A leucine on one of the target's helices sits in the middle of the modelled binding site, with acidic residues nearby and a stretch of prolines and phenylalanines to one side. The target is a DUF1488 domain-containing protein from Betaproteobacteria, possibly a single domain of it, and the binder is a nanobody. All structures and outcomes in this ranked series of variants come from computation, not measurement.

Target sequence: MSQPPFFHEASGTVRFWVEVEGQLVGASVGKETLHYRYRSTATDDEALDTYALHAQDIDDAVRRRVAQGSTEPVMLREFDLRHDAPRP

Starting nanobody: EVQLVESGGGLVQPGGSLTLSCAASGSTSGISVMAWYRQAPGKKRELVAGITRDGRTNYMDSVKGRFTISRDNAKNSVYLQMNSLRAEDTAVYYCTAFIPNRRTIELFPYWGQGTLVTVSS

Predicted structure:
Amino acid sequence: MSQPPFFHEASGTVRFWVEVEGQLVGASVGKETLHYRYRSTATDDEALDTYALHAQDIDDAVRRRVAQGSTEPVMLREFDLRHDAPRP
Amino acid sequence: EVQLVESGGGLVQPGGSLTLSCAASGSTSGISVMAWYRQAPGKKRELVAGITRDGRTNYMDSVKGRFTISRDNAKNSVYLQMNSLRAEDTAVYYCTAFIPNRRTIELFPYWGQGTLVTVSS
């Protein structure tokens, strides 16, 4: 098992790993980004819960960034999490 | 440590319904998010639905309007009501519980062994 997702207090980010083609890719997403995108509170506990609730969408955003050429660590921004694009 | 036990899977005709149940036992006081994932043969495991302790939900697009997740916090149980079932819903369904470790601020997933749902005429 890779490292569990965790909240890095100094940066205010959830840090996690996504398997892409058999390799683990490190990634992060800020608690303010999660708050803004998913209407969570901006607390440390709520950031991890929000990650868990939306993990597939968040992990898929990392996969899209890797497909576009990003390398670890993949630092997600709000537009990386937009749902209304018709492409995976 | 937490143990998750799924039940309710089976064979059902297209258009039919099933209710999946999952009960958590063990050190359950810290469970925050519970969810259902599924994995069909040859496909990636995918999140079907999730629910927080306070009742916020998320559903994958293809099940919205057909599946309903619910949770009984007193029993540490999560349920998936599946209606209007289709052949593409055939999969092993896994229950998941997420427990944050407050000291290390880490999130640990626990998984059940899965229950098979087959939608076939």

Numbering runs sequentially along each chain, without an antibody scheme. In the starting model, the binder's CDR1 and CDR2 loops face the target helix around that leucine, L53. CDR3 touches the same helix and pairs its backbone with target P5 and F7, while binder R56 and R102 form salt bridges with target E46 and D45, respectively. Each round modifies the baseline, meaning the best design so far.

## Round 1: G50E

What happens when G50E puts a glutamate in CDR2? The variant comes out far behind in the prediction and is dropped. Binder G50 only grazes target L53, and with glutamate there the complex cannot be modelled reliably. A likely reason is that glycine lets the helix come close, whereas glutamate pushes bulk and charge against a hydrophobic residue.

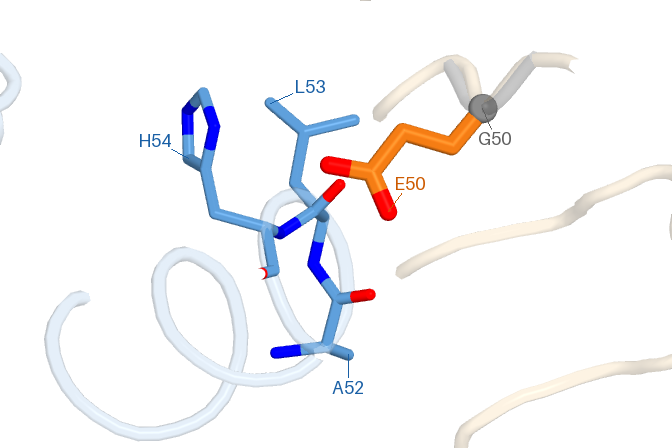
G50E laid onto the earlier pose, with the old side chain gray, the new one orange, and target A52, L53 and H54 blue. Each close-up shows one of several predicted models, with close polar atoms joined by dashes; only those that persist from model to model count as bonds in the text.

## Round 2: S32R and N58W

How do S32R in CDR1 and N58W in CDR2 fare together? The calculation disfavors the pair, so the baseline stands. Binder S32 hydrogen-bonds to target D49, while binder N58 bonds to the backbone of target L53 and rests against L53 and H54. The variant has no dependable placement. Either larger side chain could disrupt these close polar contacts, but their effects cannot be separated here.

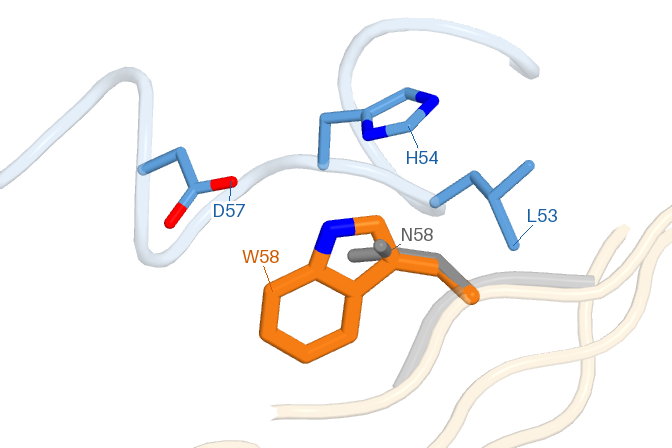
N58W laid onto the earlier pose, beside target L53, H54 and D57.

## Round 3: E106I

Does removing a CDR3 charge with E106I matter? The mutation is predicted to be harmless but no improvement, and it is not kept. Isoleucine lies against target P4 and F6 just as glutamate does, which suggests that this nonpolar contact does not depend on the charge.

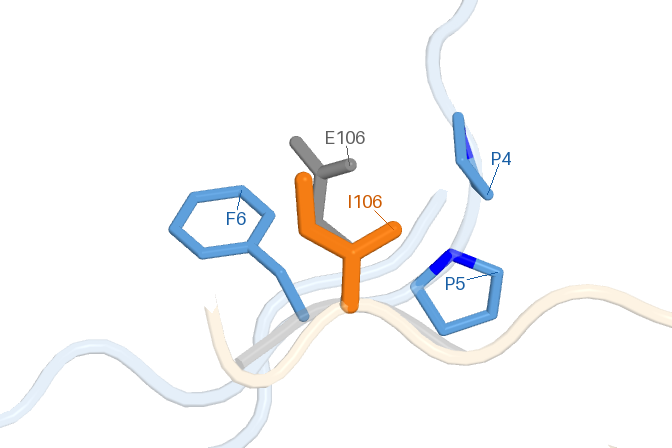
E106I beside target P4, P5 and F6.

## Round 4: P109T

What does P109T do near the end of CDR3? It comes out ahead in the prediction and enters the baseline. Neither proline nor threonine makes lasting contact with the target here. Elsewhere, however, binder V33 gains contact with target L53, and binder L107 with target Y51. Removing the rigid proline ring may let the loop settle differently against the helix.

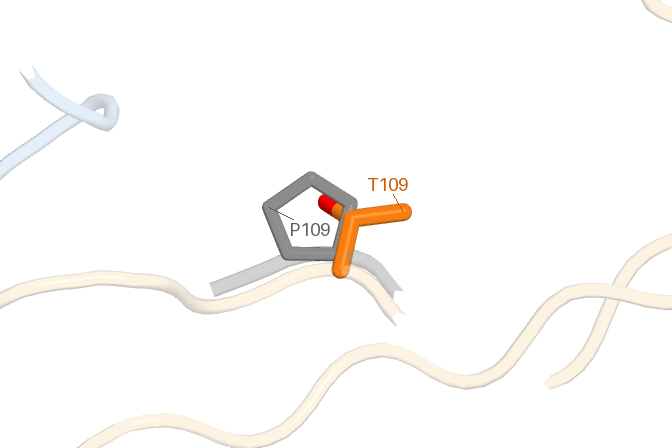
P109T, with no target residue close enough to be drawn.

## Round 5: G50K

How does a positive charge fare in CDR2, with G50K? The calculation strongly disfavors it, and glycine stays. The light touch on target L53 gives way to a complex with no trustworthy arrangement. Since both charges do badly, the trouble probably lies in size or in burying a charge of either sign.

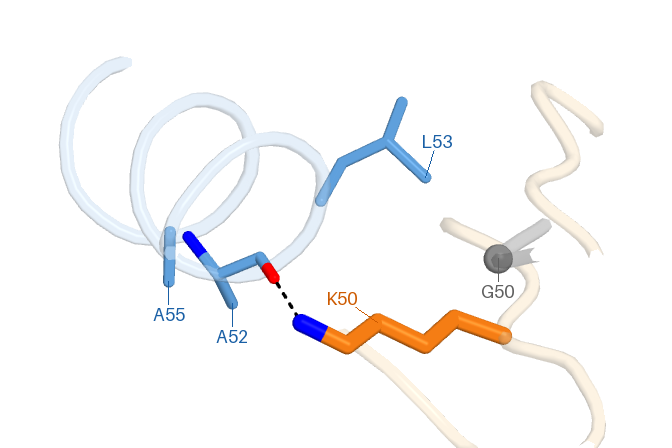
G50K near target A52, L53 and A55.

## Round 6: I105V and L107F

What if I105V shrinks one CDR3 side chain while L107F enlarges another? The combination is predicted to be harmful and is set aside. In the baseline, binder I105 pairs backbones with target F7 and touches F7 and E9. Binder L107 pairs with target P5 and nestles among P5, L48, Y51 and A52.

Neither replacement holds a steady contact, and binder E106 loses target P4 and F6 as well. Side-chain fit may keep this backbone aligned, though neither mutation can be blamed individually.

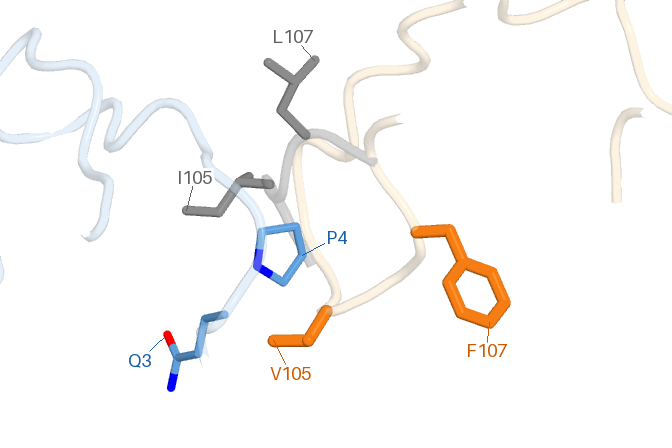
I105V and L107F, with the old binder laid onto the new pose, near target Q3 and P4.

## Round 7: E106M

Does a flexible, nonpolar side chain in CDR3, from E106M, change anything? It comes out about level in the prediction, so glutamate remains. Methionine keeps the contacts with target P4 and F6. Glutamate, isoleucine and methionine all offer a hydrocarbon portion, which may be all that these rings require.

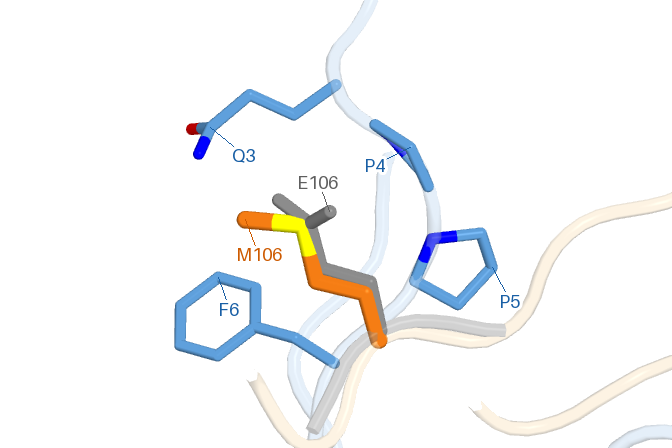
E106M beside target Q3, P4, P5 and F6.

## Round 8: V33Q

What follows when V33Q brings an amide into CDR1? The mutation is predicted to be very harmful and is discarded. Binder V33 fits against target D49, A52 and L53, whereas the glutamine variant cannot be placed with confidence. A longer, polar side chain probably suits this close, largely nonpolar patch poorly.

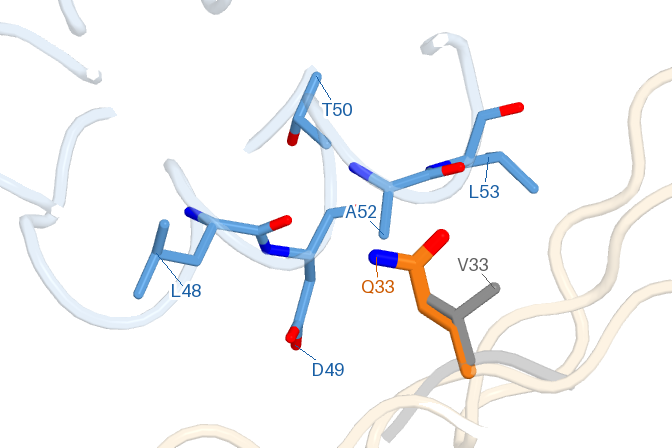
V33Q laid onto the earlier pose, among target L48, D49, T50, A52 and L53.

## Round 9: S32G and P100L

What is the joint effect of S32G in CDR1 and P100L in CDR3? The calculation favors the pair, and both join the baseline. Glycine gives up the serine's hydrogen bond to target D49 and only brushes that residue. Binder P100 lightly touches target L48 and D49, and the leucine makes similarly faint contact with D45 and L48. These contacts do not explain the gain, and neither mutation can take the credit alone.

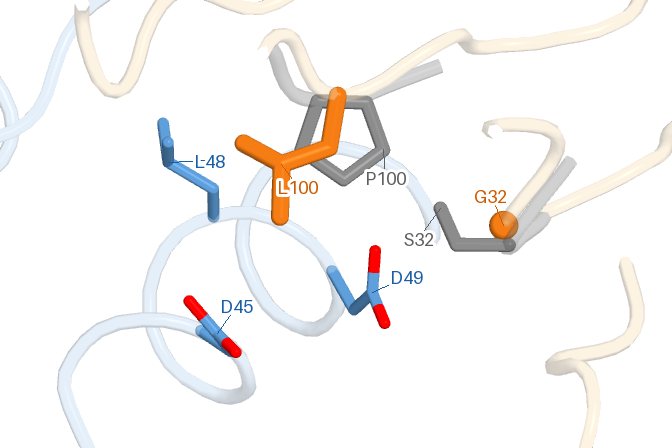
S32G and P100L near target D45, L48 and D49.

## Round 10: T52V

Does it matter if T52V swaps a hydroxyl for a methyl in CDR2? The calculation shows no real preference, and threonine is retained. Both residues lean on target L53, as their similar shapes would suggest. Nearby, binder R56 trades its salt bridge with target E46 for a hydrogen bond to target T50, perhaps a roughly even exchange.

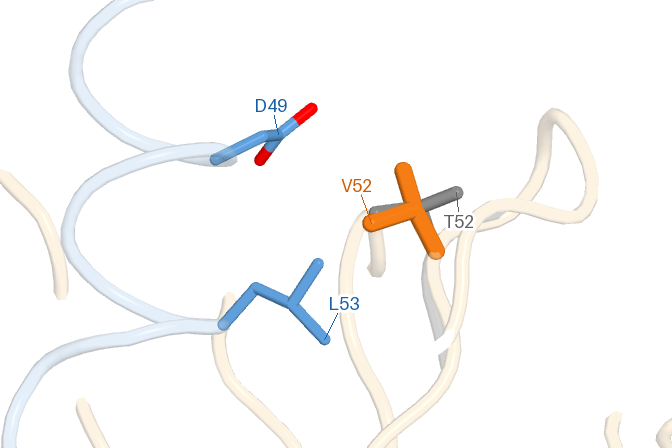
T52V beside target D49 and L53.

## Round 11: L107K

How does CDR3 respond to the charge introduced by L107K? This variant falls far behind in the prediction, leaving the baseline unchanged. Binder L107 hydrogen-bonds to the backbone of target P5 and sits against P5 and A52, but lysine finds no stable partner. Binder I105 also lets go of target F7, and binder E106 of target P4. The cost of burying a charge in a nonpolar spot plausibly dislodges the whole segment.

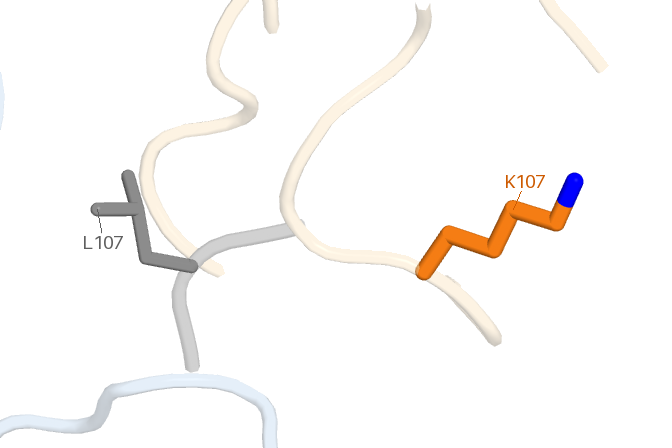
L107K, with the old binder laid onto the new pose and no target residue near enough to be drawn.

## Round 12: G50I

What about an uncharged, hydrophobic side chain in CDR2, with G50I? It is predicted to be very harmful, and glycine is kept. Isoleucine might seem a natural partner for target L53, which glycine scarcely reaches, yet no reliable complex emerges. With acidic, basic and hydrophobic replacements all far behind, lack of room is the simplest inference.

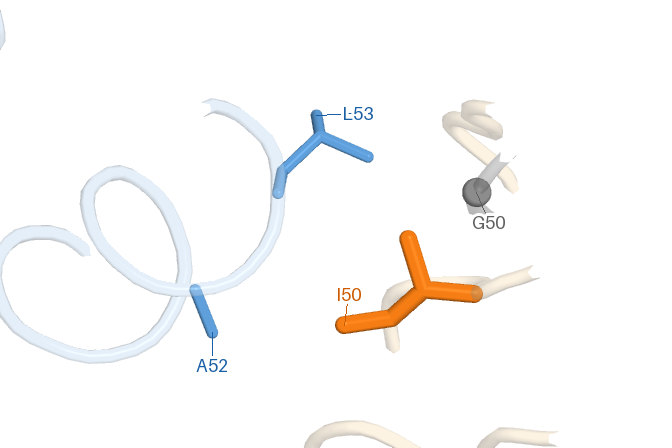
G50I near target A52 and L53.

## Round 13: V33H

How does a ring fare in CDR1, with V33H? The calculation disfavors it heavily, so valine stays. Valine's contacts with target D49, A52 and L53 give way to an uncertain binding arrangement. Histidine, like glutamine, is larger and more polar than valine, and either property could be responsible.

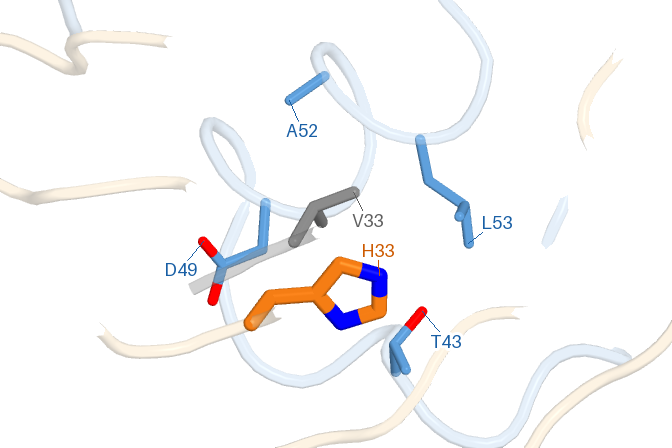
V33H near target T43, D49, A52 and L53.

## Round 14: N58W

What does the CDR2 mutation N58W do by itself? It comes out far behind in the prediction and is not adopted. In this baseline, binder N58 hydrogen-bonds to target H54 and the backbone of L53. Tryptophan loses those bonds, although it still touches both residues, reaches target Q56 and bonds to target D57. Binder L107 also gains contact with target L48. The broader contact apparently cannot replace a small amide's well-placed hydrogen bonds.

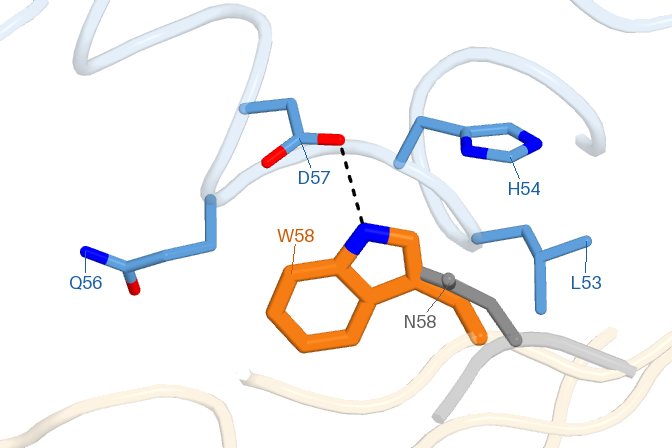
N58W beside target L53, H54, Q56 and D57.

## Round 15: N58R and L107F

What comes of combining N58R in CDR2 with L107F in CDR3? The pair is strongly disfavored by the calculation, and neither is kept. The original residues hold separate parts of the target, binder N58 at L53 and H54 and binder L107 at P5 and A52. With both enlarged, the model finds no convincing placement. Crowding is plausible at either position, but this round cannot show which matters more.

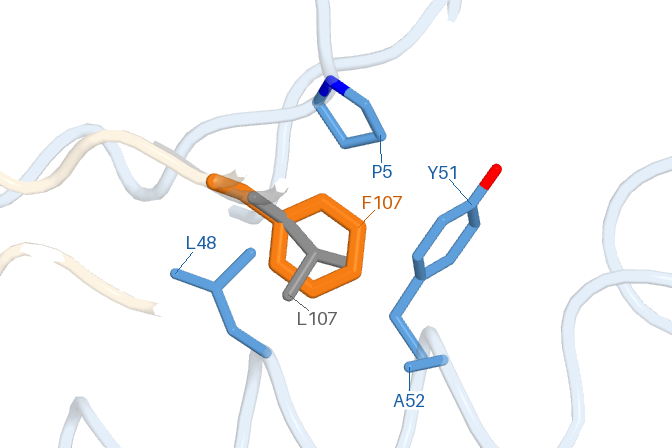
L107F near target P5, L48, Y51 and A52.

## Round 16: I105L

Does moving a side-chain branch in CDR3, with I105L, make a difference? The mutation is predicted to be helpful and becomes part of the baseline. Leucine keeps isoleucine's backbone hydrogen bonding with target F7 and its contact with F7 and E9. The unchanged contacts do not account for the gain, though leucine's shape may fit this surface more comfortably.

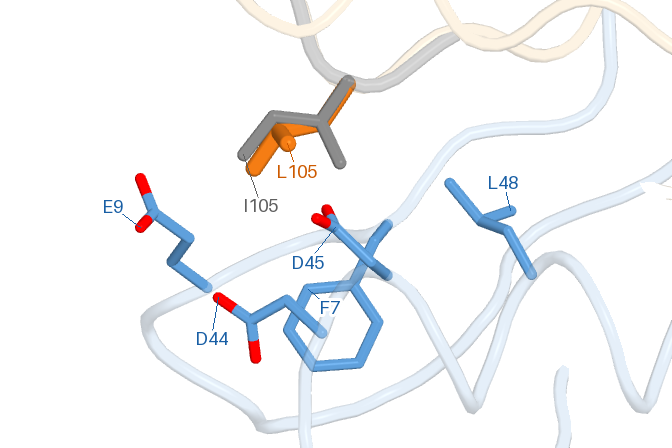
I105L near target F7, E9, D44, D45 and L48.

## The resulting design

The best design overall carries S32G, P100L, I105L and P109T. It comes out far ahead of the start in the prediction, and its interface is modelled with confidence.

Final nanobody: EVQLVESGGGLVQPGGSLTLSCAASGSTSGIGVMAWYRQAPGKKRELVAGITRDGRTNYMDSVKGRFTISRDNAKNSVYLQMNSLRAEDTAVYYCTAFILNRRTLELFTYWGQGTLVTVSS

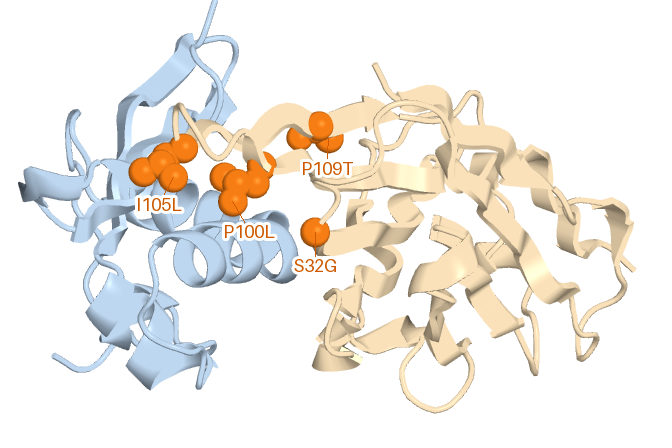
The whole final complex, with the target pale blue, the binder pale orange and the side chains that differ from the start as orange spheres.

## What does this target want from a binder?

Along the target helix, the predictions favor compact side chains. Binder V33 covers target D49, A52 and L53, binder G50 appears to leave room for L53, and either threonine or valine serves at binder position 52. Asparagine is preferred at position 58, where it hydrogen-bonds to target H54 and the L53 backbone.

Along target P4 to F7, they favor a CDR3 that pairs backbone to backbone, with leucines at binder positions 105 and 107. Position 106 between them accepts glutamate, isoleucine or methionine. Threonine is preferred over proline at 109, and G32 with L100 is favored as a pair, with L100 resting on target D45 in the final model.

Other contacts appear in that model but are untested by mutation. Binder R56 and R102 pair with target E46 and D45, and binder L47, F98 and F108 meet target Q56, A52 and P4, respectively. Binder D54 lies near the like charge of target E46, a possible liability.

The predictions argue against bulk at binder position 50, larger polar residues at 33, tryptophan at 58 and lysine at 107. Phenylalanine at 107 and arginine at 58 are also suspect, though they appear only alongside other mutations. Overall, the calculation favors a close fit that preserves hydrogen bonds to the target's backbone.